# Fitting a minibinder to an archaeal metalloprotease

A protease cleft poses a mixed chemical problem. Exposed backbone needs hydrogen-bond partners, while greasy side chains sit close to charged ones that are costly to pull out of water. Here a 72-residue minibinder faces that problem on a matrixin family metalloprotease from Archaea.

The target, possibly one domain of a larger protein: MTNETLDNVIYASFGNGRSTQHSAENIQRYEMGMAVVDGNTVRYHNSDDQANHKREAINMDKLVKDYLSSARGGAFLDYVRFRGGRLLDIKGVGAGDLGEHVVAALLSDGLEGYILSNYDGKSFESRVNEMAKMYGIDEKAMTEYVLTHELGHAAGYHSEEGVEGFIKDYFTSQAFRTSGEEREKYLELAKIAEKREAEAKEAGN

The starting binder: MEIIVEIKTNEDTEPHQRLKKLLLGEVAQIAAEAESVEDFKSRVYSLPSNAVIEEDEDGNLHVTLKVSVYGF

This is the structural model for those sequences.
Amino acid sequence: MTNETLDNVIYASFGNGRSTQHSAENIQRYEMGMAVVDGNTVRYHNSDDQANHKREAINMDKLVKDYLSSARGGAFLDYVRFRGGRLLDIKGVGAGDLGEHVVAALLSDGLEGYILSNYDGKSFESRVNEMAKMYGIDEKAMTEYVLTHELGHAAGYHSEEGVEGFIKDYFTSQAFRTSGEEREKYLELAKIAEKREAEAKEAGN
Amino acid sequence: MEIIVEIKTNEDTEPHQRLKKLLLGEVAQIAAEAESVEDFKSRVYSLPSNAVIEEDEDGNLHVTLKVSVYGF
Repeated sequence: MTNETLDNVIYASFGNGRSTQHSAENIQRYEMGMAVVDGNTVRYHNSDDQANHKREAINMDKLVKDYLSSARGGAFLDYVRFRGGRLLDIKGVGAGDLGEHVVAALLSDGLEGYILSNYDGKSFESRVNEMAKMYGIDEKAMTEYVLTHELGHAAGYHSEEGVEGFIKDYFTSQAFRTSGEEREKYLELAKIAEKREAEAKEAGN
Repeated sequence: MEIIVEIKTNEDTEPHQRLKKLLLGEVAQIAAEAESVEDFKSRVYSLPSNAVIEEDEDGNLHVTLKVSVYGF
């Protein structure tokens, strides 16, 4: 474990619309890797991997928007309301390097939320595919799982045990309301959430 | 001028520390590109965090960003 101190003092000289040489050198010392999609605008950081973070953010934005506009996303929102809750508004979607063991994250300022895909050289799609293989389900189902999990955090279930328990109940409800392949999918997603809930409880999460 | 940045998260695990670095980099990028203090503040307030910006007696800025992070 490295005990590292971040340089939290930034030197700026406004008025010319450009950084000084000193400020430019300071910027390059920071780890820049987040791109945020805000409506039709994608903001980029000055980094060597900027093109990849842009692509990740656009892809993630499409996945989240498609989910929230779909019948499945509507069903989840209805379930949140049924349970007496409210979904935090998702204002933006982005990508950033969050470390090796994260697939995605919800950020919240208490009023609004953002969903980030983790990109450290490995894409969201690649991570989801690995998870799908691990759980023995297809990639689309695993994508639905991950998005439902993050939106569970946006519904106010902040602990890992709490959110996994909540989405377990949601997937169980969906299984009883569907049939055929869709029912089998939701039964499997509920089993995954039950397992992950138990693991979170054992870990004290 | 100096801009002193503090980023507060709900926990302090590796993903939280990486997000702090990302947000610090965002503030630094905004500082490099902003045309004025007011432009700087406006752009910082649009970051994915709860921002408080205060000016001290020496004309330096103190930026506090607060964000909760929940990973998968």

All structures and outcomes below are computed predictions, and none has been checked by experiment. Each variant is built on the best design so far, called the reference, and compared with it. Replacements always name binder residues.

## The strands and their surroundings

The binder's loop residue S36 grazes target F14, and V69, in the third strand, rests on target L107. Is S36→I + V69→W affinity-enhancing, affinity-reducing or neutral? It is predicted to reduce affinity. I36 makes only glancing contact, while W69 spreads over target V102, A105 and L107. The wider contact does not explain the loss, and either replacement could be responsible.

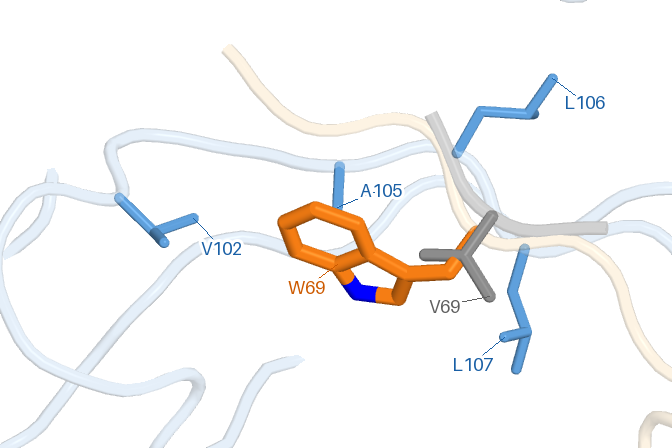
V69→W beside target V102, A105, L106 and L107, with the old side chain gray, the new one orange and target residues blue. These views use one predicted model apiece and draw its polar contacts as dashes; the description keeps to bonds found in a majority of the models.

In the first helix, L24 touches target N8 and Y30, while loop residue P48 lies against target L107 and Y114. Is binding better after L24→F + P48→V? Better, yes, in the prediction, and the pair enters the reference. F24 lies along target D7 through I10, and V48 meets target D109. The backbones of binder S46 and L47 gain hydrogen bonds to target K91 and Y114, respectively. Removing proline may let the loop settle, though this variant cannot separate the two replacements.

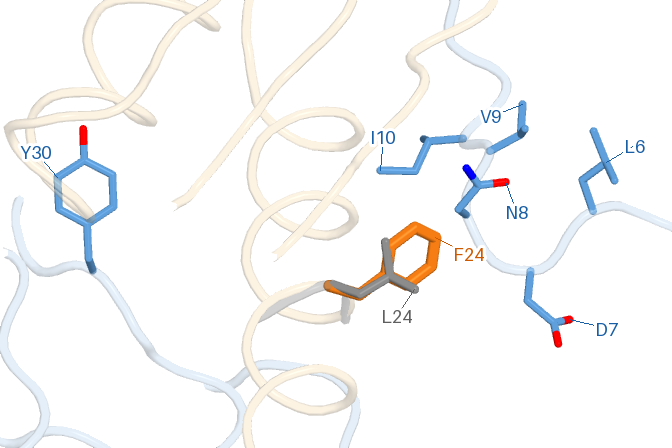
L24→F with target D7, N8, V9, I10 and Y30.

G71, in the third strand, only skims the cleft near target A104, A105 and E150. Would G71→F leave binding unaffected? No, predicted binding rises, and F71 is carried forward. The ring meets target L98, V102 and A105, probably covering a nonpolar patch that glycine leaves open.

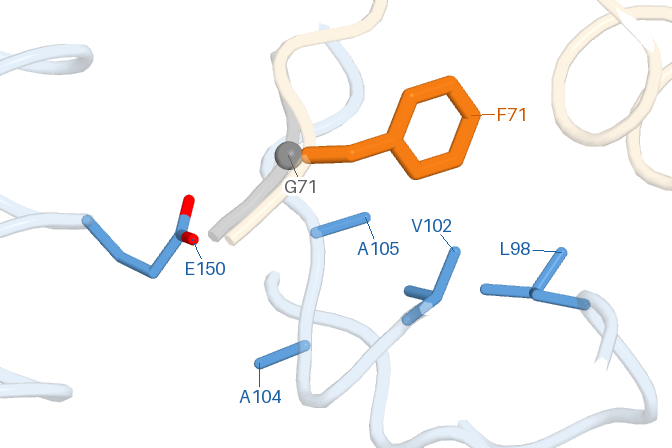
G71→F among target L98, V102, A104, A105 and E150.

Back in the loop, S36 has just its light touch on target F14. Is S36→Y favourable or unfavourable? Neither; it looks neutral in the model, so serine stays. Tyrosine also only grazes F14, suggesting that the two rings are poorly placed to stack.

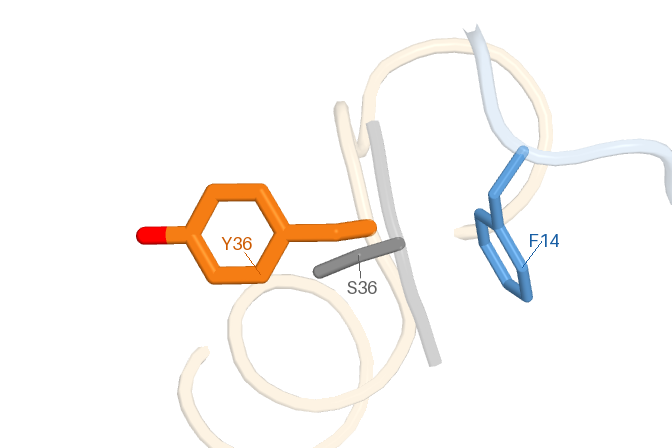
S36→Y near target F14.

## The first helix and the cleft

Q29, in the first helix, has no consistent target partner in the reference. In which direction does Q29→H push binding? Nowhere; predicted binding stays put, as does the reference. Histidine finds no lasting contact either, which probably explains the indifference.

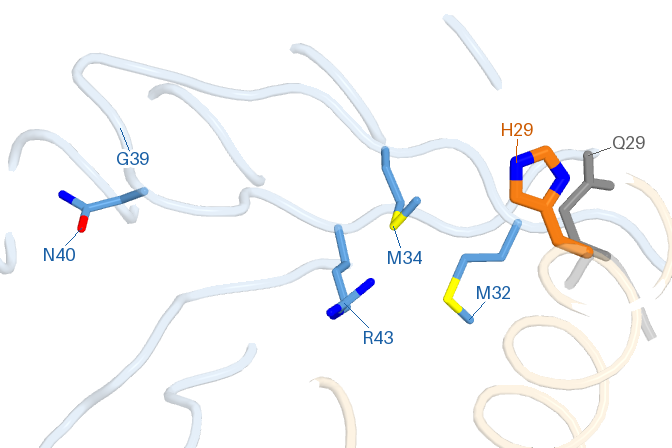
Q29→H with target M32, M34, G39, N40 and R43.

Loop residue E35 brushes target F14 and G15, while F71 covers target L98, V102 and A105. Is E35→M + F71→N bad news for binding? Yes, predicted binding suffers. M35 remains marginal, and N71 keeps only the V102 contact. A small polar amide on a greasy patch is a plausible cause, but the methionine may contribute.

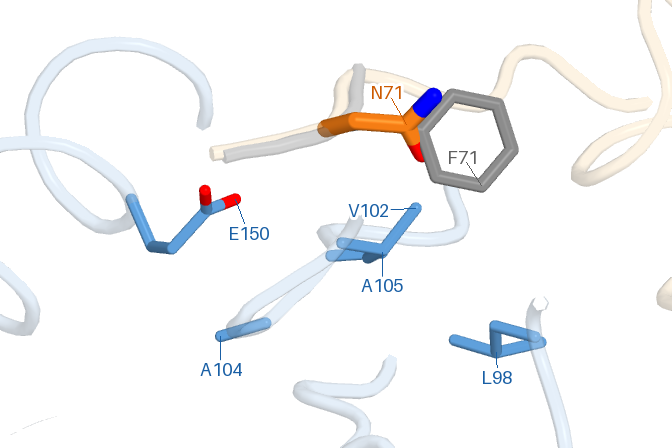
F71→N among target L98, V102, A104, A105 and E150.

Along the first helix, P15 sits against target V102, and E26 hardly reaches target V36. Does P15→F + E26→H enhance affinity, reduce it or leave it alone? It sharply reduces predicted affinity. F15 contacts target L98, and H26 hydrogen-bonds to target H45. Meanwhile binder R18 gains a hydrogen bond to the backbone of target D97 but loses its packing against L98 and G99. The phenylalanine may be crowding R18, although neither replacement is tested alone.

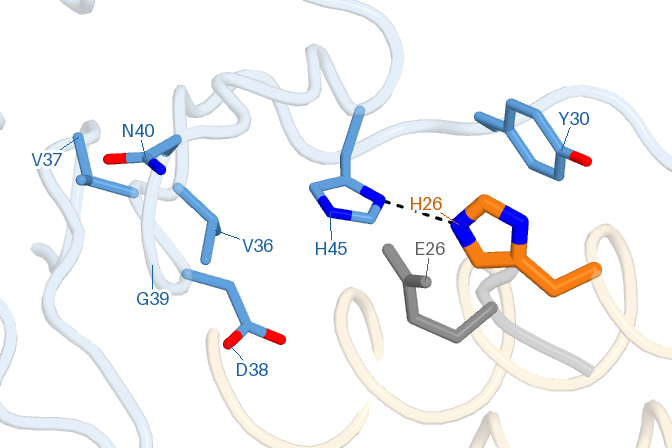
E26→H with target Y30, V36, D38, N40 and H45.

L23, in the same helix, leans on target L107. Is binding better after L23→Y? No, it is predicted to be much worse. Tyrosine still touches L107, but binder L47 loses its backbone hydrogen bond to target Y114, and other contacts shift. The space may suit leucine and be too tight for a long ring with a polar tip.

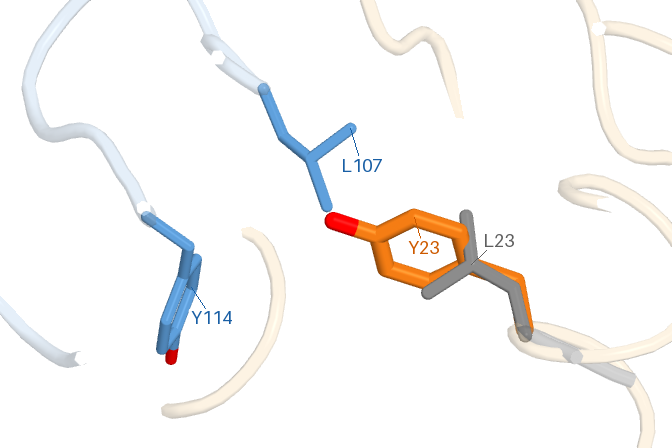
L23→Y beside target L107 and Y114.

In the third strand, S68 forms a backbone hydrogen bond with target S108. Would S68→P leave binding untouched? No, binding is expected to drop. The modelled bond survives, so that contact does not explain the result. Proline restricts the backbone and lacks an amide hydrogen, which may strain the strand.

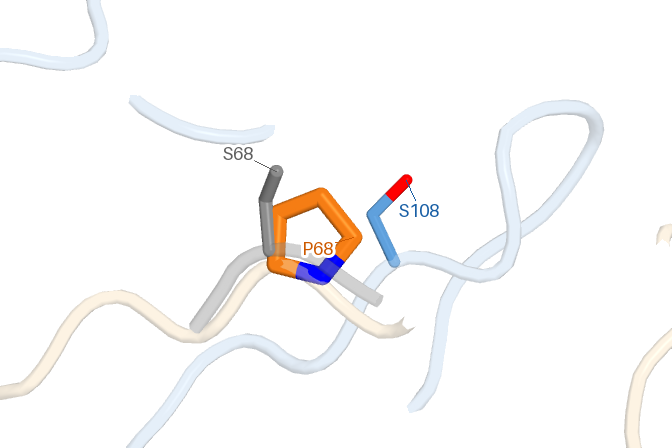
S68→P opposite target S108.

L22, in the first helix, nestles against target G96 and L98. Is L22→Q favourable or unfavourable? Neither, by prediction, and leucine is kept. Glutamine hydrogen-bonds to the backbone of target D97, perhaps making up for the lost packing.

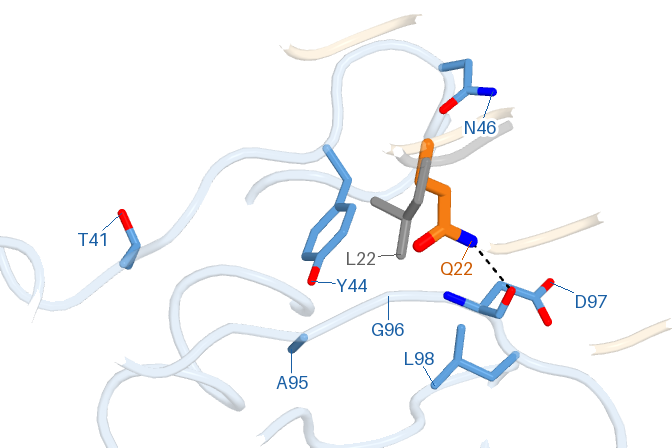
L22→Q with target Y44, G96, D97 and L98.

F40, in the second helix, touches target F14, while S68 pairs with target S108. Which way does F40→I + S68→T move binding? Computed binding holds level, and the reference stands. Both contacts persist, probably because isoleucine is still hydrophobic and threonine offers the same backbone groups as serine.

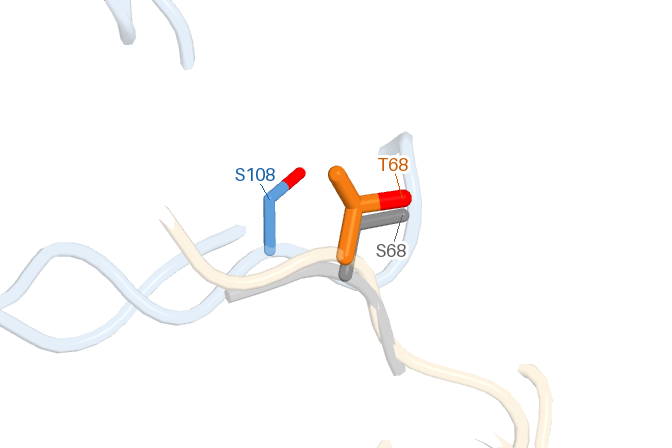
S68→T opposite target S108.

F71 spans target L98, V102 and A105. Is F71→M bad news? No, the prediction is neutral, and phenylalanine remains. Methionine keeps only V102 as a firm partner, just as asparagine did. Nonpolar character may therefore matter more than the ring, though the asparagine came with another replacement.

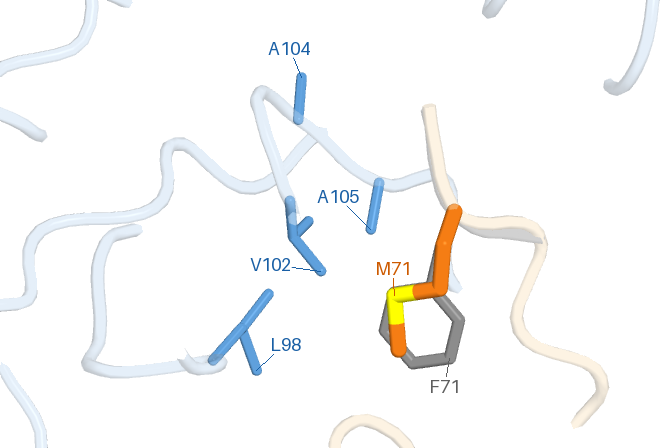
F71→M among target L98, V102, A104 and A105.

Q29 still lacks a regular partner on the target. Is Q29→E affinity-enhancing, affinity-reducing or neutral? Neutral in the model, so it is not adopted. Glutamate reaches target H45, but whatever that contact offers may be offset by the cost of partly shielding a charge from water.

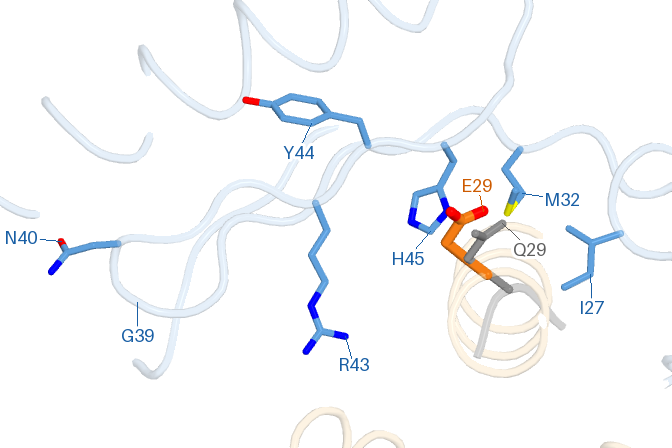
Q29→E with target M32, N40, R43, Y44 and H45.

## Around the target's I10 and L107

In the first strand, E2 lies across target V9 and Y11. In the second helix, L47 hydrogen-bonds through its backbone to target Y114. Is binding better after E2→W + L47→E? No, it is predicted to be worse. W2 adds target I10 and E47 adds a salt bridge to target R43, while binder L19 loses touch with target L107. These contacts give no clear explanation, and the blame cannot be divided.

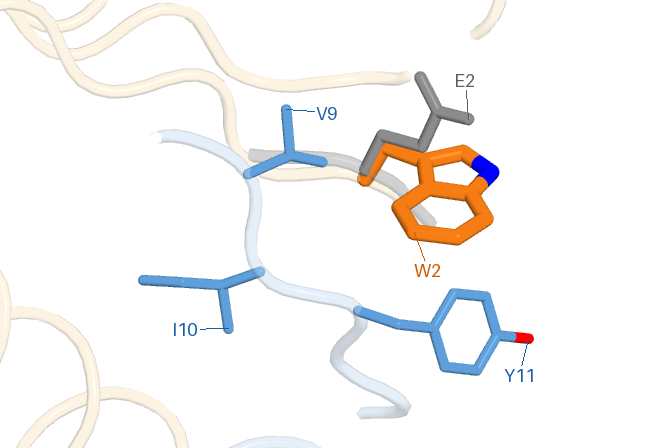
E2→W against target V9, I10 and Y11.

The binder's own R43, in the second helix, makes no sustained contact with the target. Would R43→W leave binding unaffected? Yes, predicted binding is essentially unchanged, and arginine stays. Tryptophan reaches target Y30, perhaps too peripherally to matter.

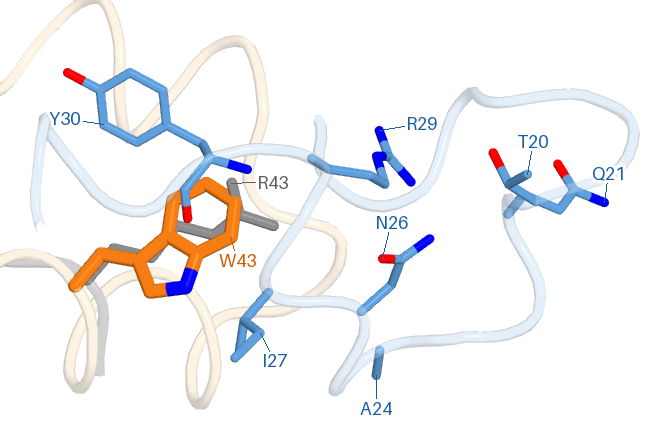
Binder R43→W with target N26, I27, R29 and Y30.

V27, in the first helix, presses on target I10. Is V27→K favourable or unfavourable? Unfavourable, according to the model. Lysine scarcely contacts I10, and its flexible, charged side chain is probably a poor substitute for a compact hydrophobic one.

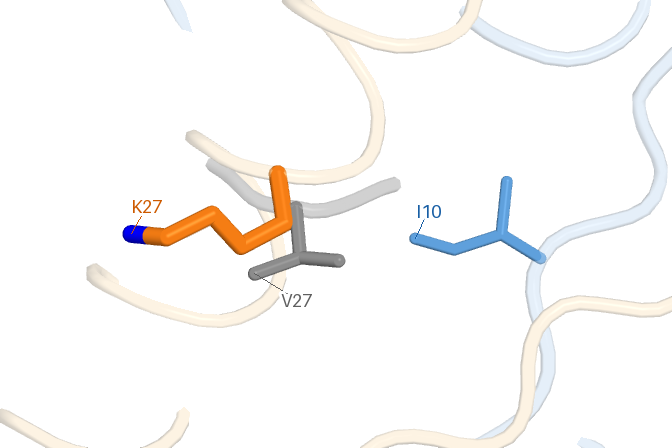
V27→K beside target I10.

Loop residue V48 now only brushes target D109. In which direction does V48→P, restoring the starting residue, push binding? Downward, in the prediction. Proline regains target L107 and Y114, but the backbone hydrogen bonds from binder S46, L47 and S49 to the target disappear. This isolates a benefit of valine, which seems to lie in letting its neighbours make those bonds.

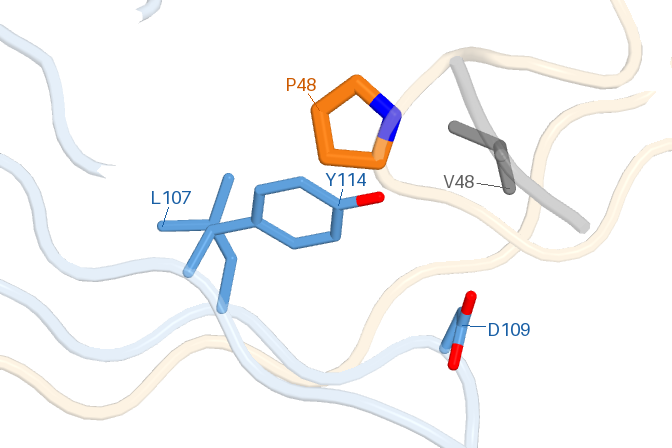
V48→P with target L107, D109 and Y114.

L19, in the first helix, contacts target L98 and L107. Is L19→V bad news for binding? No, good news: predicted binding rises, and V19 joins the reference. Valine only grazes both leucines, while binder L22 shifts from target G96 to H45 and binder V48 settles against target D109. A smaller side chain may let the helix seat more comfortably, though the contacts alone do not establish that.

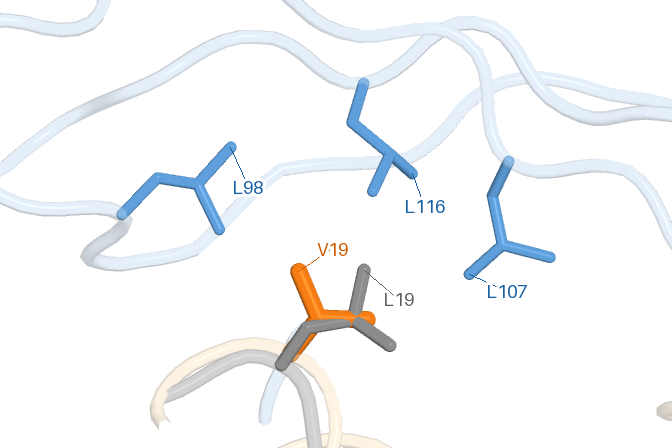
L19→V near target L98, L107 and L116.

## The interface as a whole

The best design carries L19→V + L24→F + P48→V + G71→F and is predicted to bind far better than the start.

Its sequence: MEIIVEIKTNEDTEPHQRVKKLLFGEVAQIAAEAESVEDFKSRVYSLVSNAVIEEDEDGNLHVTLKVSVYFF

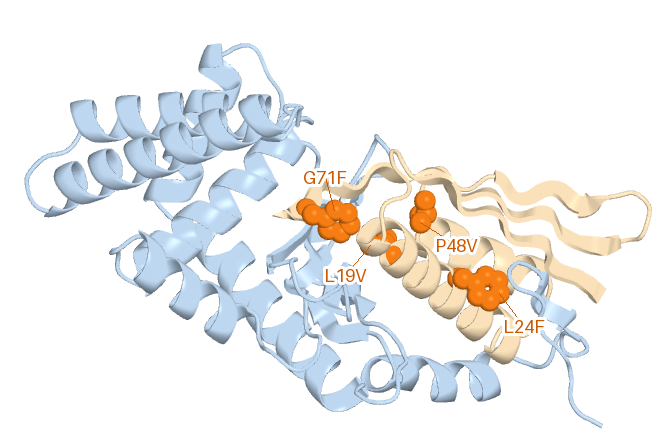
The final complex, with the target pale blue, the binder pale orange and side chains that differ from the start as orange spheres.

The predictions favor a binder held by backbone pairing at both ends. Binder M1, I3 and V5 pair with target A12, I10 and N8, while binder S68, Y70 and F72 run along target V103 to S108. Binder Y70 also meets target H153 and H158, binder F72 sits among target M131, Y145, V146 and H149, and binder R18 forms a salt bridge with target D97. Of these binder positions, only 68 is varied, so the importance of the rest is inferred from structure.

Around that frame, the favored binder side chains are nonpolar and sized to fit: phenylalanine or methionine at 71, valine at 19, leucine at 23 and valine at 27. Valine at 48 goes with a loop that can hydrogen-bond to the target. Binder F24 fits beside target I10, though its separate contribution is unknown. Positions 22, 29, 36 and 43 tolerate the single replacements tried without gaining from them.

The predictions argue against proline at 48 or 68, lysine at 27 and especially tyrosine at 23. P15→F + E26→H is also strongly disfavored, and the pairs containing W69, N71 or W2 lose ground. On this target, added bulk is most convincing where it covers open hydrophobic surface, as at position 71.